The target is a small secreted protein from Fusarium: MQISLFTVAIMAVSGAHAATHKAAACVSNRMSSPVGGTPFSPSYNWQTTYEVLPDATKCACDFYKQRDKGSEWWNTCPDCTFDGTICTSAEGHIGGDEFTYYCEELCGAQGAEAD

The starting design is a minibinder of 73 residues: QGPANSPSTPRLIIDERPTPDGKHKIYDIRLIYMATGNAMDLRVTLPADASEGEVREAIFRLFPRAAPIVTAQ

Structure prediction before any mutation:
Amino acid sequence: MQISLFTVAIMAVSGAHAATHKAAACVSNRMSSPVGGTPFSPSYNWQTTYEVLPDATKCACDFYKQRDKGSEWWNTCPDCTFDGTICTSAEGHIGGDEFTYYCEELCGAQGAEAD
Amino acid sequence: QGPANSPSTPRLIIDERPTPDGKHKIYDIRLIYMATGNAMDLRVTLPADASEGEVREAIFRLFPRAAPIVTAQ
Repeated sequence: MQISLFTVAIMAVSGAHAATHKAAACVSNRMSSPVGGTPFSPSYNWQTTYEVLPDATKCACDFYKQRDKGSEWWNTCPDCTFDGTICTSAEGHIGGDEFTYYCEELCGAQGAEAD
Repeated sequence: QGPANSPSTPRLIIDERPTPDGKHKIYDIRLIYMATGNAMDLRVTLPADASEGEVREAIFRLFPRAAPIVTAQ
């Protein structure tokens, strides 16, 4: 017997999720500035430079692997893995603020970049 | 043992500019491995409204899988 097609209203669920990341790295010397232009005719071209610090990234990744602060997704990272340059978590456990803390306060970097 | 026994530190230089029609931004990326001097030039084009996270994800996909080995002279 035929048919009711439910019209499922696809609701984009914009939950208030803490941003979590699958990749993060510790960095130093991050600078970002406009290229060209004048004070009266500003440029829309930008240059950003930074160095990725693999030693600091491994340090922060190792701290995150040992992290156990509660039940939220970013409060553990059982799958955190250092790949030689960046810390990865296929399940997206890495919290940006948490990784930044490890980079800056424990591992000697000046900041973090996360995807 | 050499003075470069540390892991190679990649330095990124990222030049961002809008396309003339304003719908995209072009990211020209120079990635330099400081210990060896190896460098590669990459380009990523993203919608102008891409978030900072989307931009960083696109750049991170270039590491390390996208880097052919370029020997410094």

The site has two parts. The binder's first strand runs antiparallel to the target strand spanning W46 to L53, with backbone hydrogen bonds from binder P10, L12, I14 and E16 to target V52, Y50, T48 and W46, respectively. Alongside it lies the binder's helix, whose R56, E57, F60 and F63 cover a surface made of the target's nonpolar A23, V52 and I86 and its acidic stretch from E113 to D115. All structures and binding outcomes here are computed, and none comes from an experiment. Each round mutates the parent sequence, meaning the best design so far, and is judged against it.

Round 1 makes L12->V in the binder strand, and predicted binding is far weaker. Leucine pairs with the backbone of target Y50 and rests against that residue, whereas the valine variant has no reliable placement on the target. Valine normally suits a strand, so its shorter reach is the likelier problem.

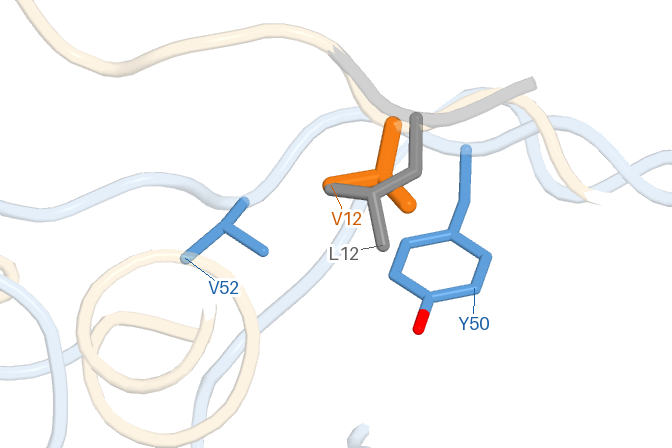
L12->V is overlaid on the earlier pose near target Y50 and V52, with the old side chain gray, the new one orange and target residues blue. Here and below, any dashes link polar atoms that lie close in one sampled model; only those that persist from model to model count as bonds in the text.

In round 2, E57->R in the helix greatly improves the modelled interface. Both side chains lie against target D115, but arginine puts a positive charge where two acids used to meet, which plausibly explains the gain. Binder R65 also forms a salt bridge with D115, while binder R56 gains contact with target R30 and a hydrogen bond to the backbone of target A112. This variant becomes the parent sequence.

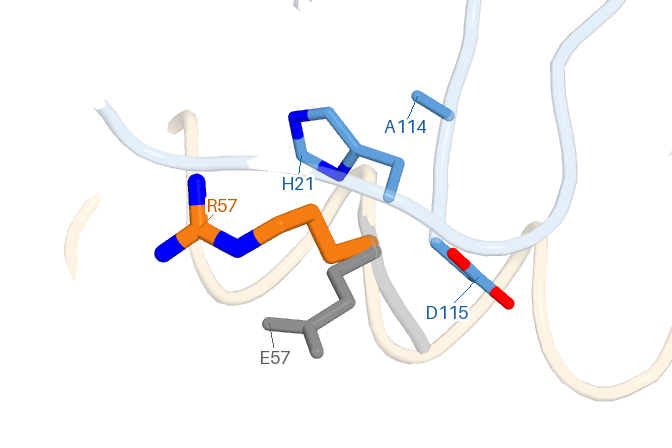
E57->R is shown with target H21, A114 and D115, the old binder superposed on the new pose.

Round 3 tries L12->P, which is computed to be highly unfavorable. The binder docks differently, and position 12 loses both its packing and its backbone pairing with target Y50. Proline has no amide hydrogen to donate and restricts the backbone, so it probably disrupts the pairing of the strands here.

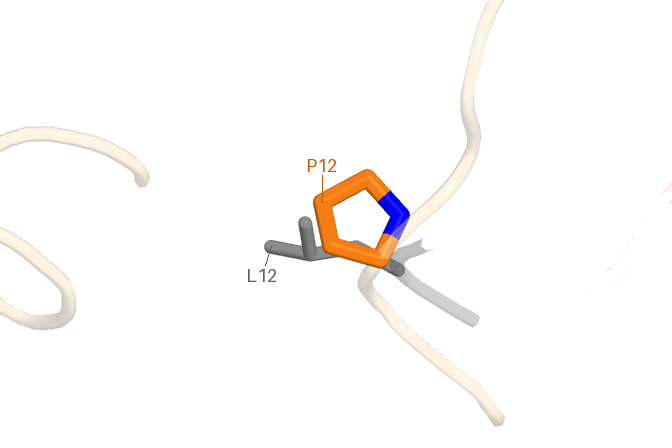
L12->P is shown with the old binder superposed on the new pose and no target residue near enough to draw.

With I14->W in round 4, the modelled interface deteriorates sharply. The strand's isoleucine hydrogen-bonds to the backbone of target T48 and fits against target T48 and Y50. No convincing complex emerges with tryptophan, suggesting that the indole is too bulky for this spot.

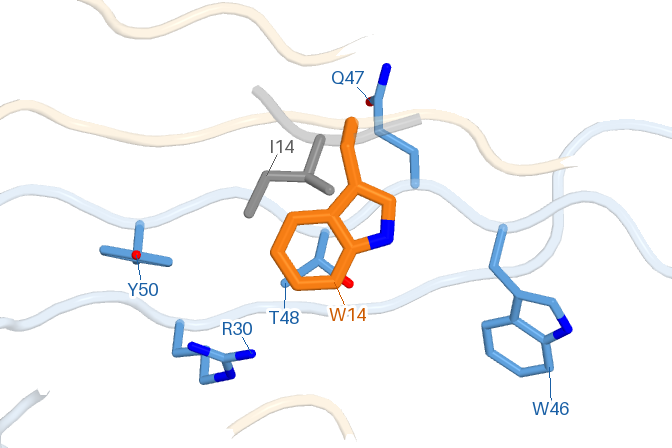
I14->W is overlaid on the earlier pose among target R30, W46, Q47, T48 and Y50.

The helix mutation F60->K, in round 5, is predicted to be severely damaging. In the parent sequence the ring sits among target A23, A24, A25, I86 and E113 to D115. Lysine holds no lasting contact, and the binder adopts another pose. Despite the nearby acids, a flexible charged chain apparently cannot replace a ring on this largely nonpolar patch.

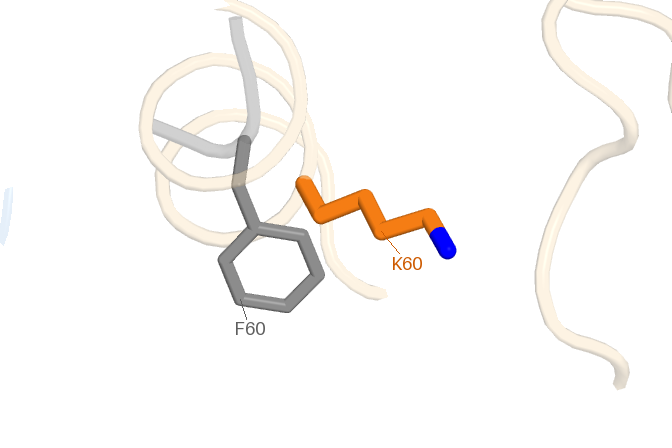
F60->K appears with the old binder laid over the new pose and no target residue within drawing distance.

Round 6 puts R11->F into the strand, and predicted binding is much weaker. Arginine lies against target E51, while the phenylalanine variant cannot be docked with confidence. The likely cost is the loss of a polar, positive side chain beside an acid, although the parent sequence shows no salt bridge there.

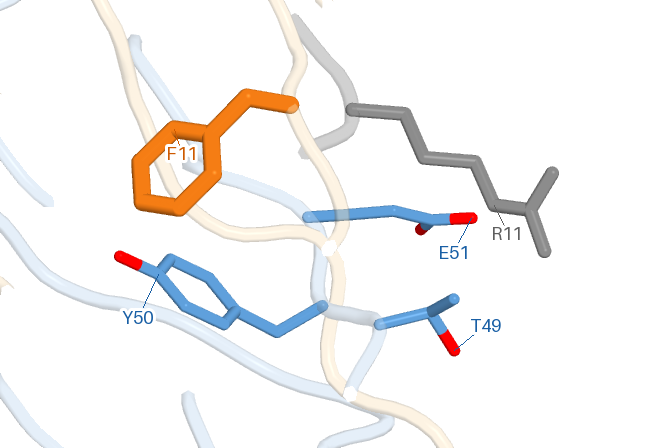
R11->F is overlaid on the earlier pose beside target T49, Y50 and E51.

For round 7 the mutation is R57->Y, computed to be strongly unfavorable. Tyrosine still touches target D115, but binder R56 loses its contacts with target R30 and A112, and binder F60 loses target A24. Since glutamate and tyrosine both reach D115 and both fare far worse than arginine, charge seems to matter more than contact alone.

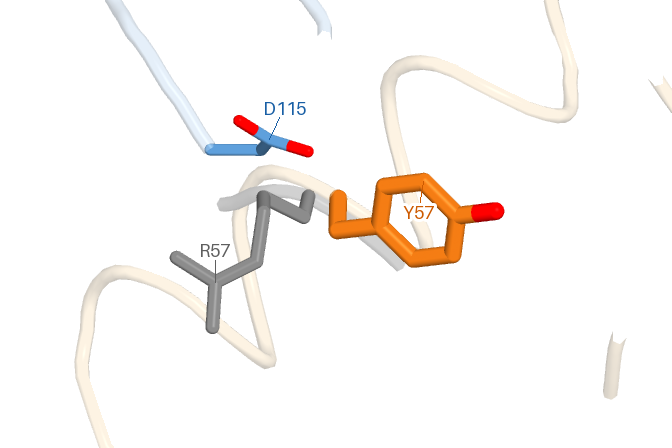
R57->Y is shown next to target D115, with the old binder aligned to the new pose.

Farther along the helix, round 8 makes R65->Y, and the modelled interface deteriorates markedly. The salt bridge to target D115 disappears, tyrosine finds no stable partner, and the backbone of binder A66 loses its hydrogen bond to target D83. This again suggests that the acidic end of the target favors positive neighbors.

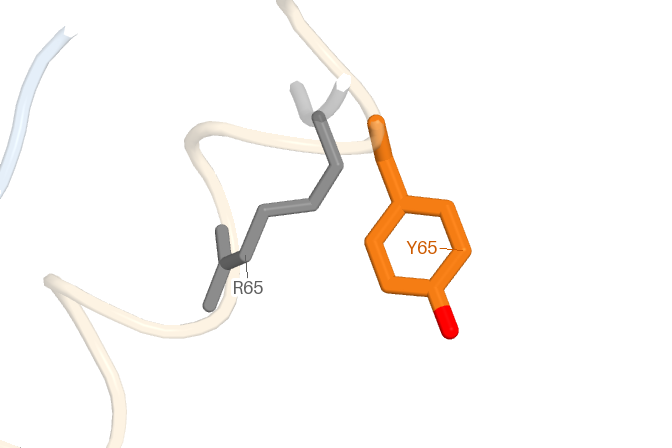
R65->Y is shown with the old binder aligned to the new pose, without any target residue close enough to include.

Round 9 introduces T9->N at the start of the strand and leaves predicted binding about the same. Threonine touches target E51, whereas asparagine also reaches target L53 and P54, and binder R56 adds packing against target E113. These extra contacts bring no evident benefit, and the parent sequence keeps threonine.

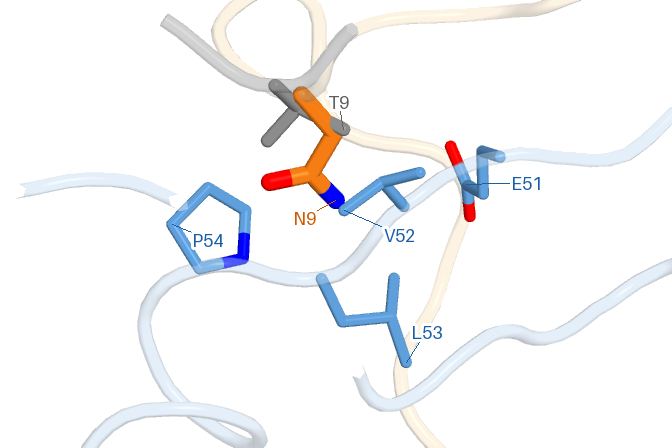
T9->N is shown with target E51, V52, L53 and P54.

Round 10 combines F60->W + P68->V in the helix, a pair predicted to be very damaging. Tryptophan retains target A25, I86 and E113 and hydrogen-bonds to target Y50, but gives up target A23, A24, A114 and D115. The pose shifts, taking binder I14's packing off target T48 and binder R56 away from target R30 and A112. Neither residue at binder position 68 steadily engages the target. An oversized ring could explain the shift, but an effect of valine on the helix cannot be excluded.

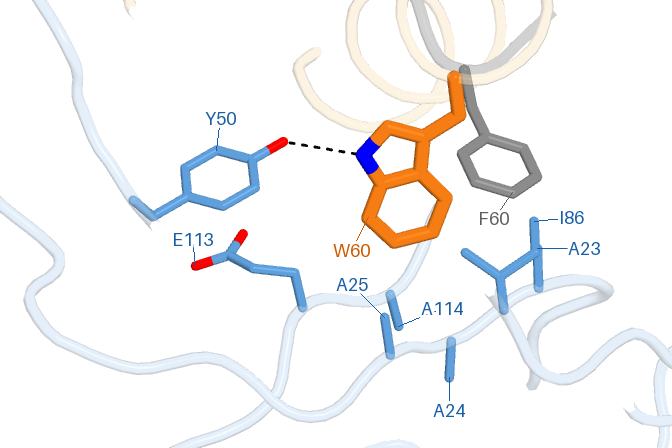
F60->W appears among target A23, A24, A25, Y50, I86, E113 and A114, with the old binder laid over the new pose.

K23->R, in round 11, is predicted to be tolerated, with essentially no change. This binder loop position makes no persistent target contact with either side chain, and the charge is conserved, so there is little for the interface to respond to. The mutation is not kept.

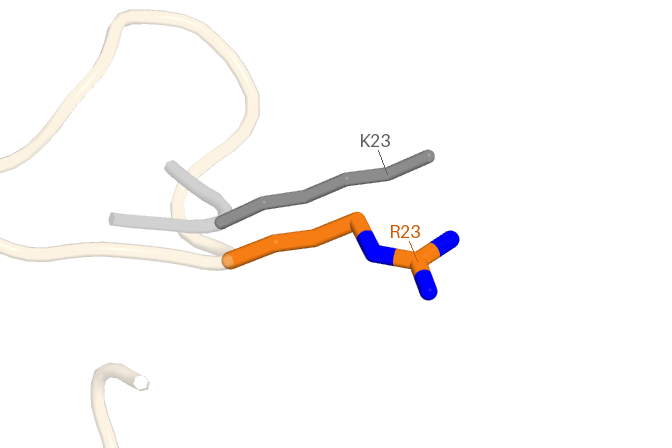
K23->R is shown with no target residue near enough to draw.

Round 12 reverses a strand charge with E16->K, and predicted binding becomes far weaker. Glutamate pairs with the backbone of target W46 and leans against that residue, while the lysine variant yields no trustworthy pose. Lysine could in principle make the same backbone bond, so the contacts do not explain the size of the loss.

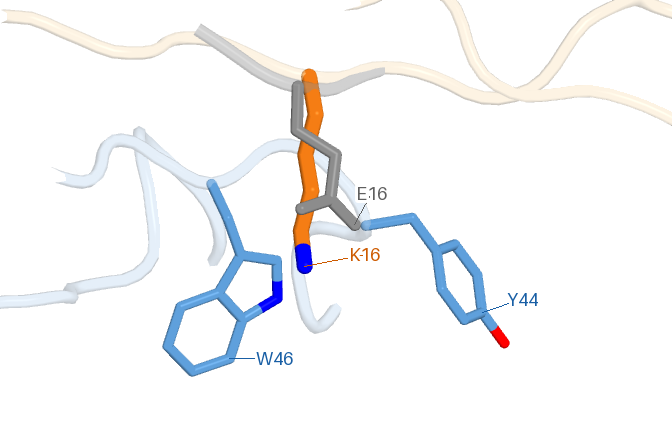
E16->K is overlaid on the earlier pose near target Y44 and W46.

At the next strand position, R17->N in round 13 is computed to be neutral. Both residues only graze target N45, which suggests that this end of the strand asks little of its side chain. The parent sequence stays as it is.

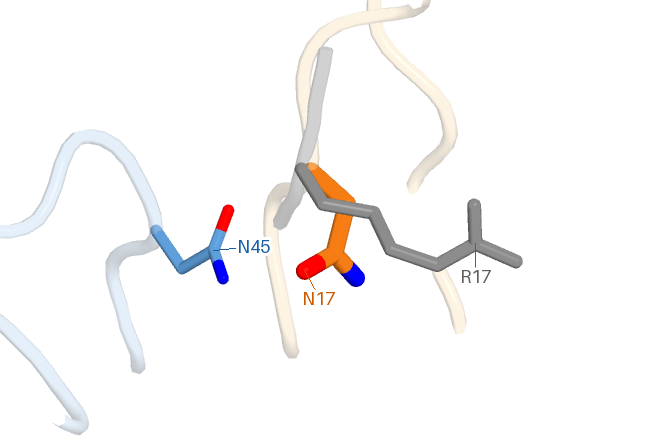
R17->N is shown beside target N45.

Round 14 pairs I14->L + R56->K, and the modelled interface deteriorates greatly. The binder takes a different pose in which neither new residue keeps hold of the target. Binder position 14 loses target T48 and Y50, and position 56 loses its salt bridge to target E113, its hydrogen bond to target A112 and its contact with target R30. Leucine lacks the beta branching that suits strands, and lysine lacks arginine's broad hydrogen-bonding group, so either or both could be responsible.

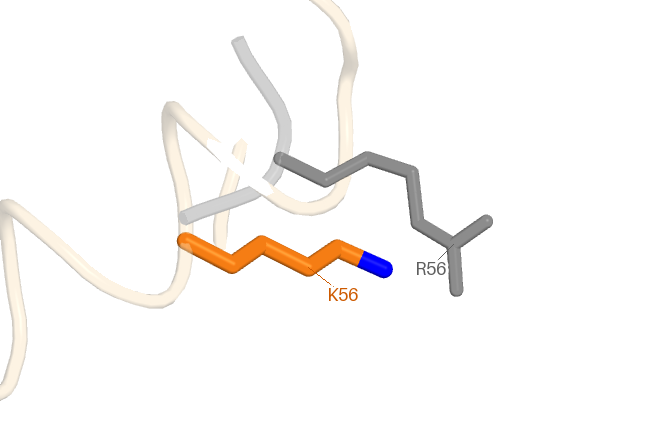
R56->K is shown with the old binder superposed on the new pose and no target residue within drawing distance.

In round 15, D15->L + T71->K is computed to be highly unfavorable. On the strand, aspartate's hydrogen bond to target Q47 gives way to leucine packing against target Y44 and Q47, while helix position 71 has no stable target contact before or after. The binder gains other contacts with target Y44 and N45, but its R56 loses target R30 and A112, and its R61 loses target D115. Gains along the strand may come at the helix's expense, though the two mutations cannot be separated.

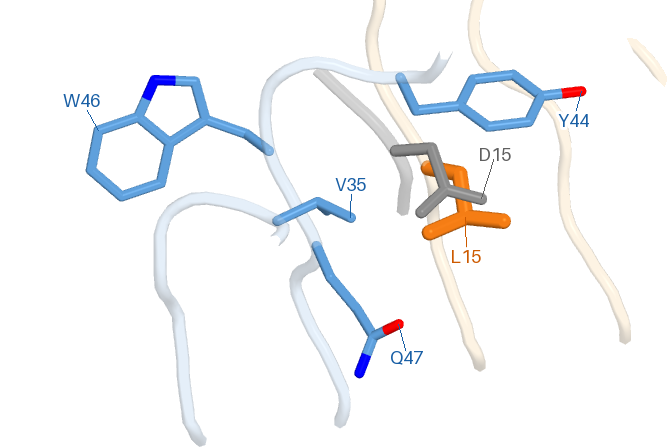
D15->L is shown with target V35, Y44, W46 and Q47.

Round 16 makes P10->F in the strand, and predicted binding is stronger. Phenylalanine keeps the backbone bond to target V52 and the packing against target V52 and T85, while binder S8 takes over the contact with target P54. Binder S6 gains a hydrogen bond to target D55. In the helix, R56 leaves target R30 and moves its hydrogen bond from target A112 to A114, and F60 loses target A24. Removing proline's constraint may let the start of the strand settle better against the target. The mutation is carried forward.

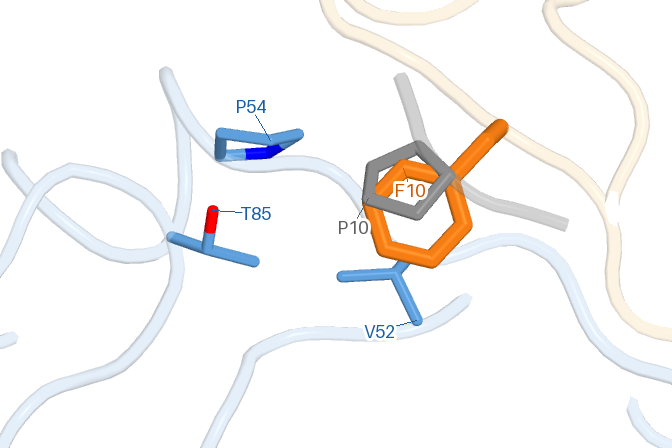
P10->F is shown with target V52, P54 and T85.

The combination T9->N + P64->I, in round 17, is predicted to be advantageous. Where threonine only brushed the target, asparagine pairs with the backbone of target V52, touches target P54 and hydrogen-bonds to target T85. In the helix, proline's backbone bond to target T85 is replaced by isoleucine packing against target A23, I86 and D115. The pose shifts: binder R56 regains target A112 and binder F60 regains target A24, although binder R57 loses a salt bridge to D115. The earlier neutral result for T9->N hints that the new nonpolar packing matters, but that was on a different parent sequence, so the credit stays with the pair. Both mutations are kept.

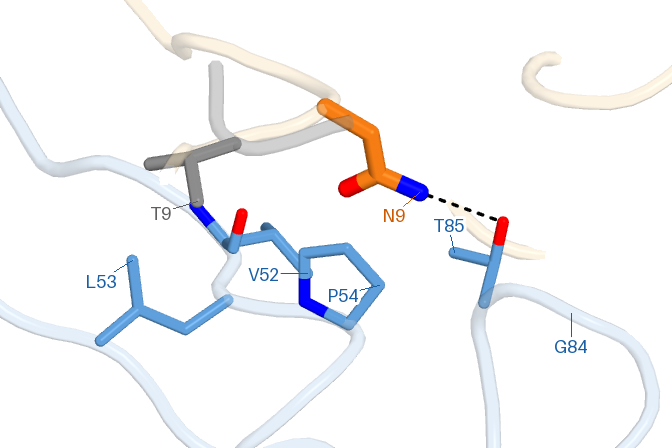
T9->N is shown among target V52, L53, P54, G84 and T85.

Round 18 tests F10->Q, and the modelled interface holds about level. Glutamine keeps the backbone bond to target V52 but loses the ring's packing against target V52 and T85. Binder N9 rearranges, trading its V52 backbone bond and P54 contact for target E51 and L53. The ring thus looks dispensable, which fits the idea that the earlier gain came from removing proline. The parent sequence retains F10.

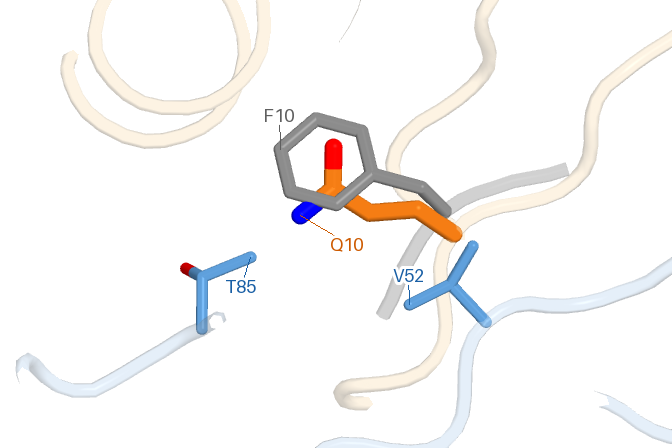
F10->Q is shown beside target V52 and T85.

With I14->V in round 19, predicted binding is essentially unchanged. Valine preserves the backbone bond to target T48 while giving up the packing against target T48 and Y50. A compact, beta-branched residue that supports strand pairing appears to be enough here. The mutation is not adopted.

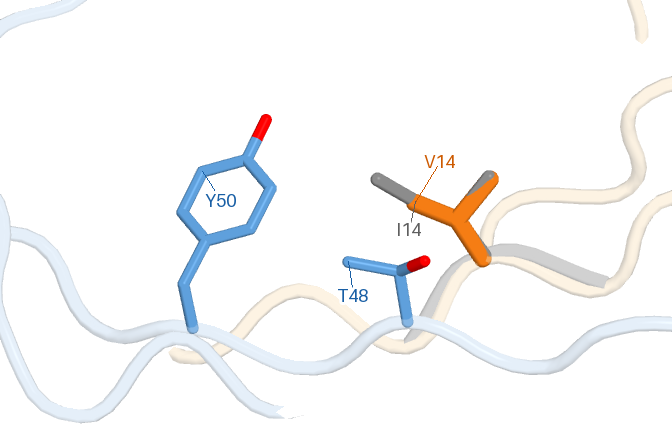
I14->V is shown with target T48 and Y50.

The best design overall is the one from round 17, which carries T9->N + P10->F + E57->R + P64->I. Its predicted binding is far stronger than that of the starting design, and its interface is modelled with confidence.

Its sequence is: QGPANSPSNFRLIIDERPTPDGKHKIYDIRLIYMATGNAMDLRVTLPADASEGEVRRAIFRLFIRAAPIVTAQ

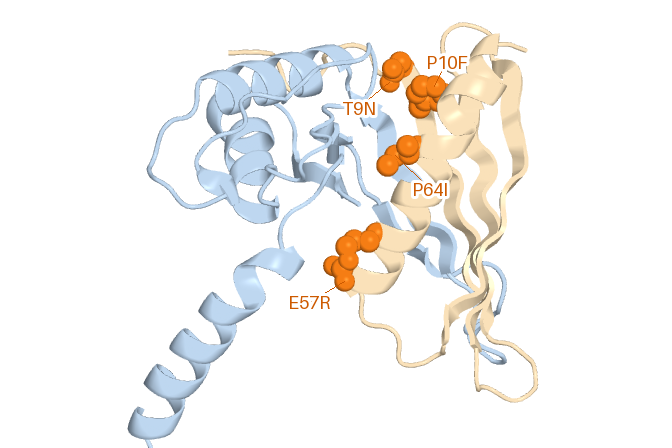
The whole final complex is shown with the target pale blue, the binder pale orange and the side chains that differ from the start as orange spheres.

The predictions favor a binder that first lays a regular strand along target W46 to V52, paired through binder positions 9, 10, 12, 14 and 16. Position 12 does best with leucine, and neither valine nor proline substitutes. Position 14 accepts isoleucine or valine but not tryptophan, while position 10 takes phenylalanine or glutamine and does less well with proline. Binder R11 beside target E51 and binder E16 beside target W46 are best retained, although only one alternative was tried at each. Binder positions 17 and 23 tolerate the polar replacements tested.

On the helix, the predictions favor nonpolar packing bordered by positive charge. Binder F60 covers the target patch around A23 to A25, with binder F63 and I64 against target I86, though the evidence for I64 comes only in combination with N9. Arginine is preferred at binder positions 57 and 65, near target D115, even though neither holds a salt bridge in the final model, and binder R56 supplies one to target E113. The substitutions to avoid are an acid at 57, tyrosine in place of either R57 or R65, and lysine at 60. Tryptophan at 60, lysine at 56 and leucine at 14 or 15 also deserve caution, though each is predicted to be damaging only as part of a pair and was never tried alone.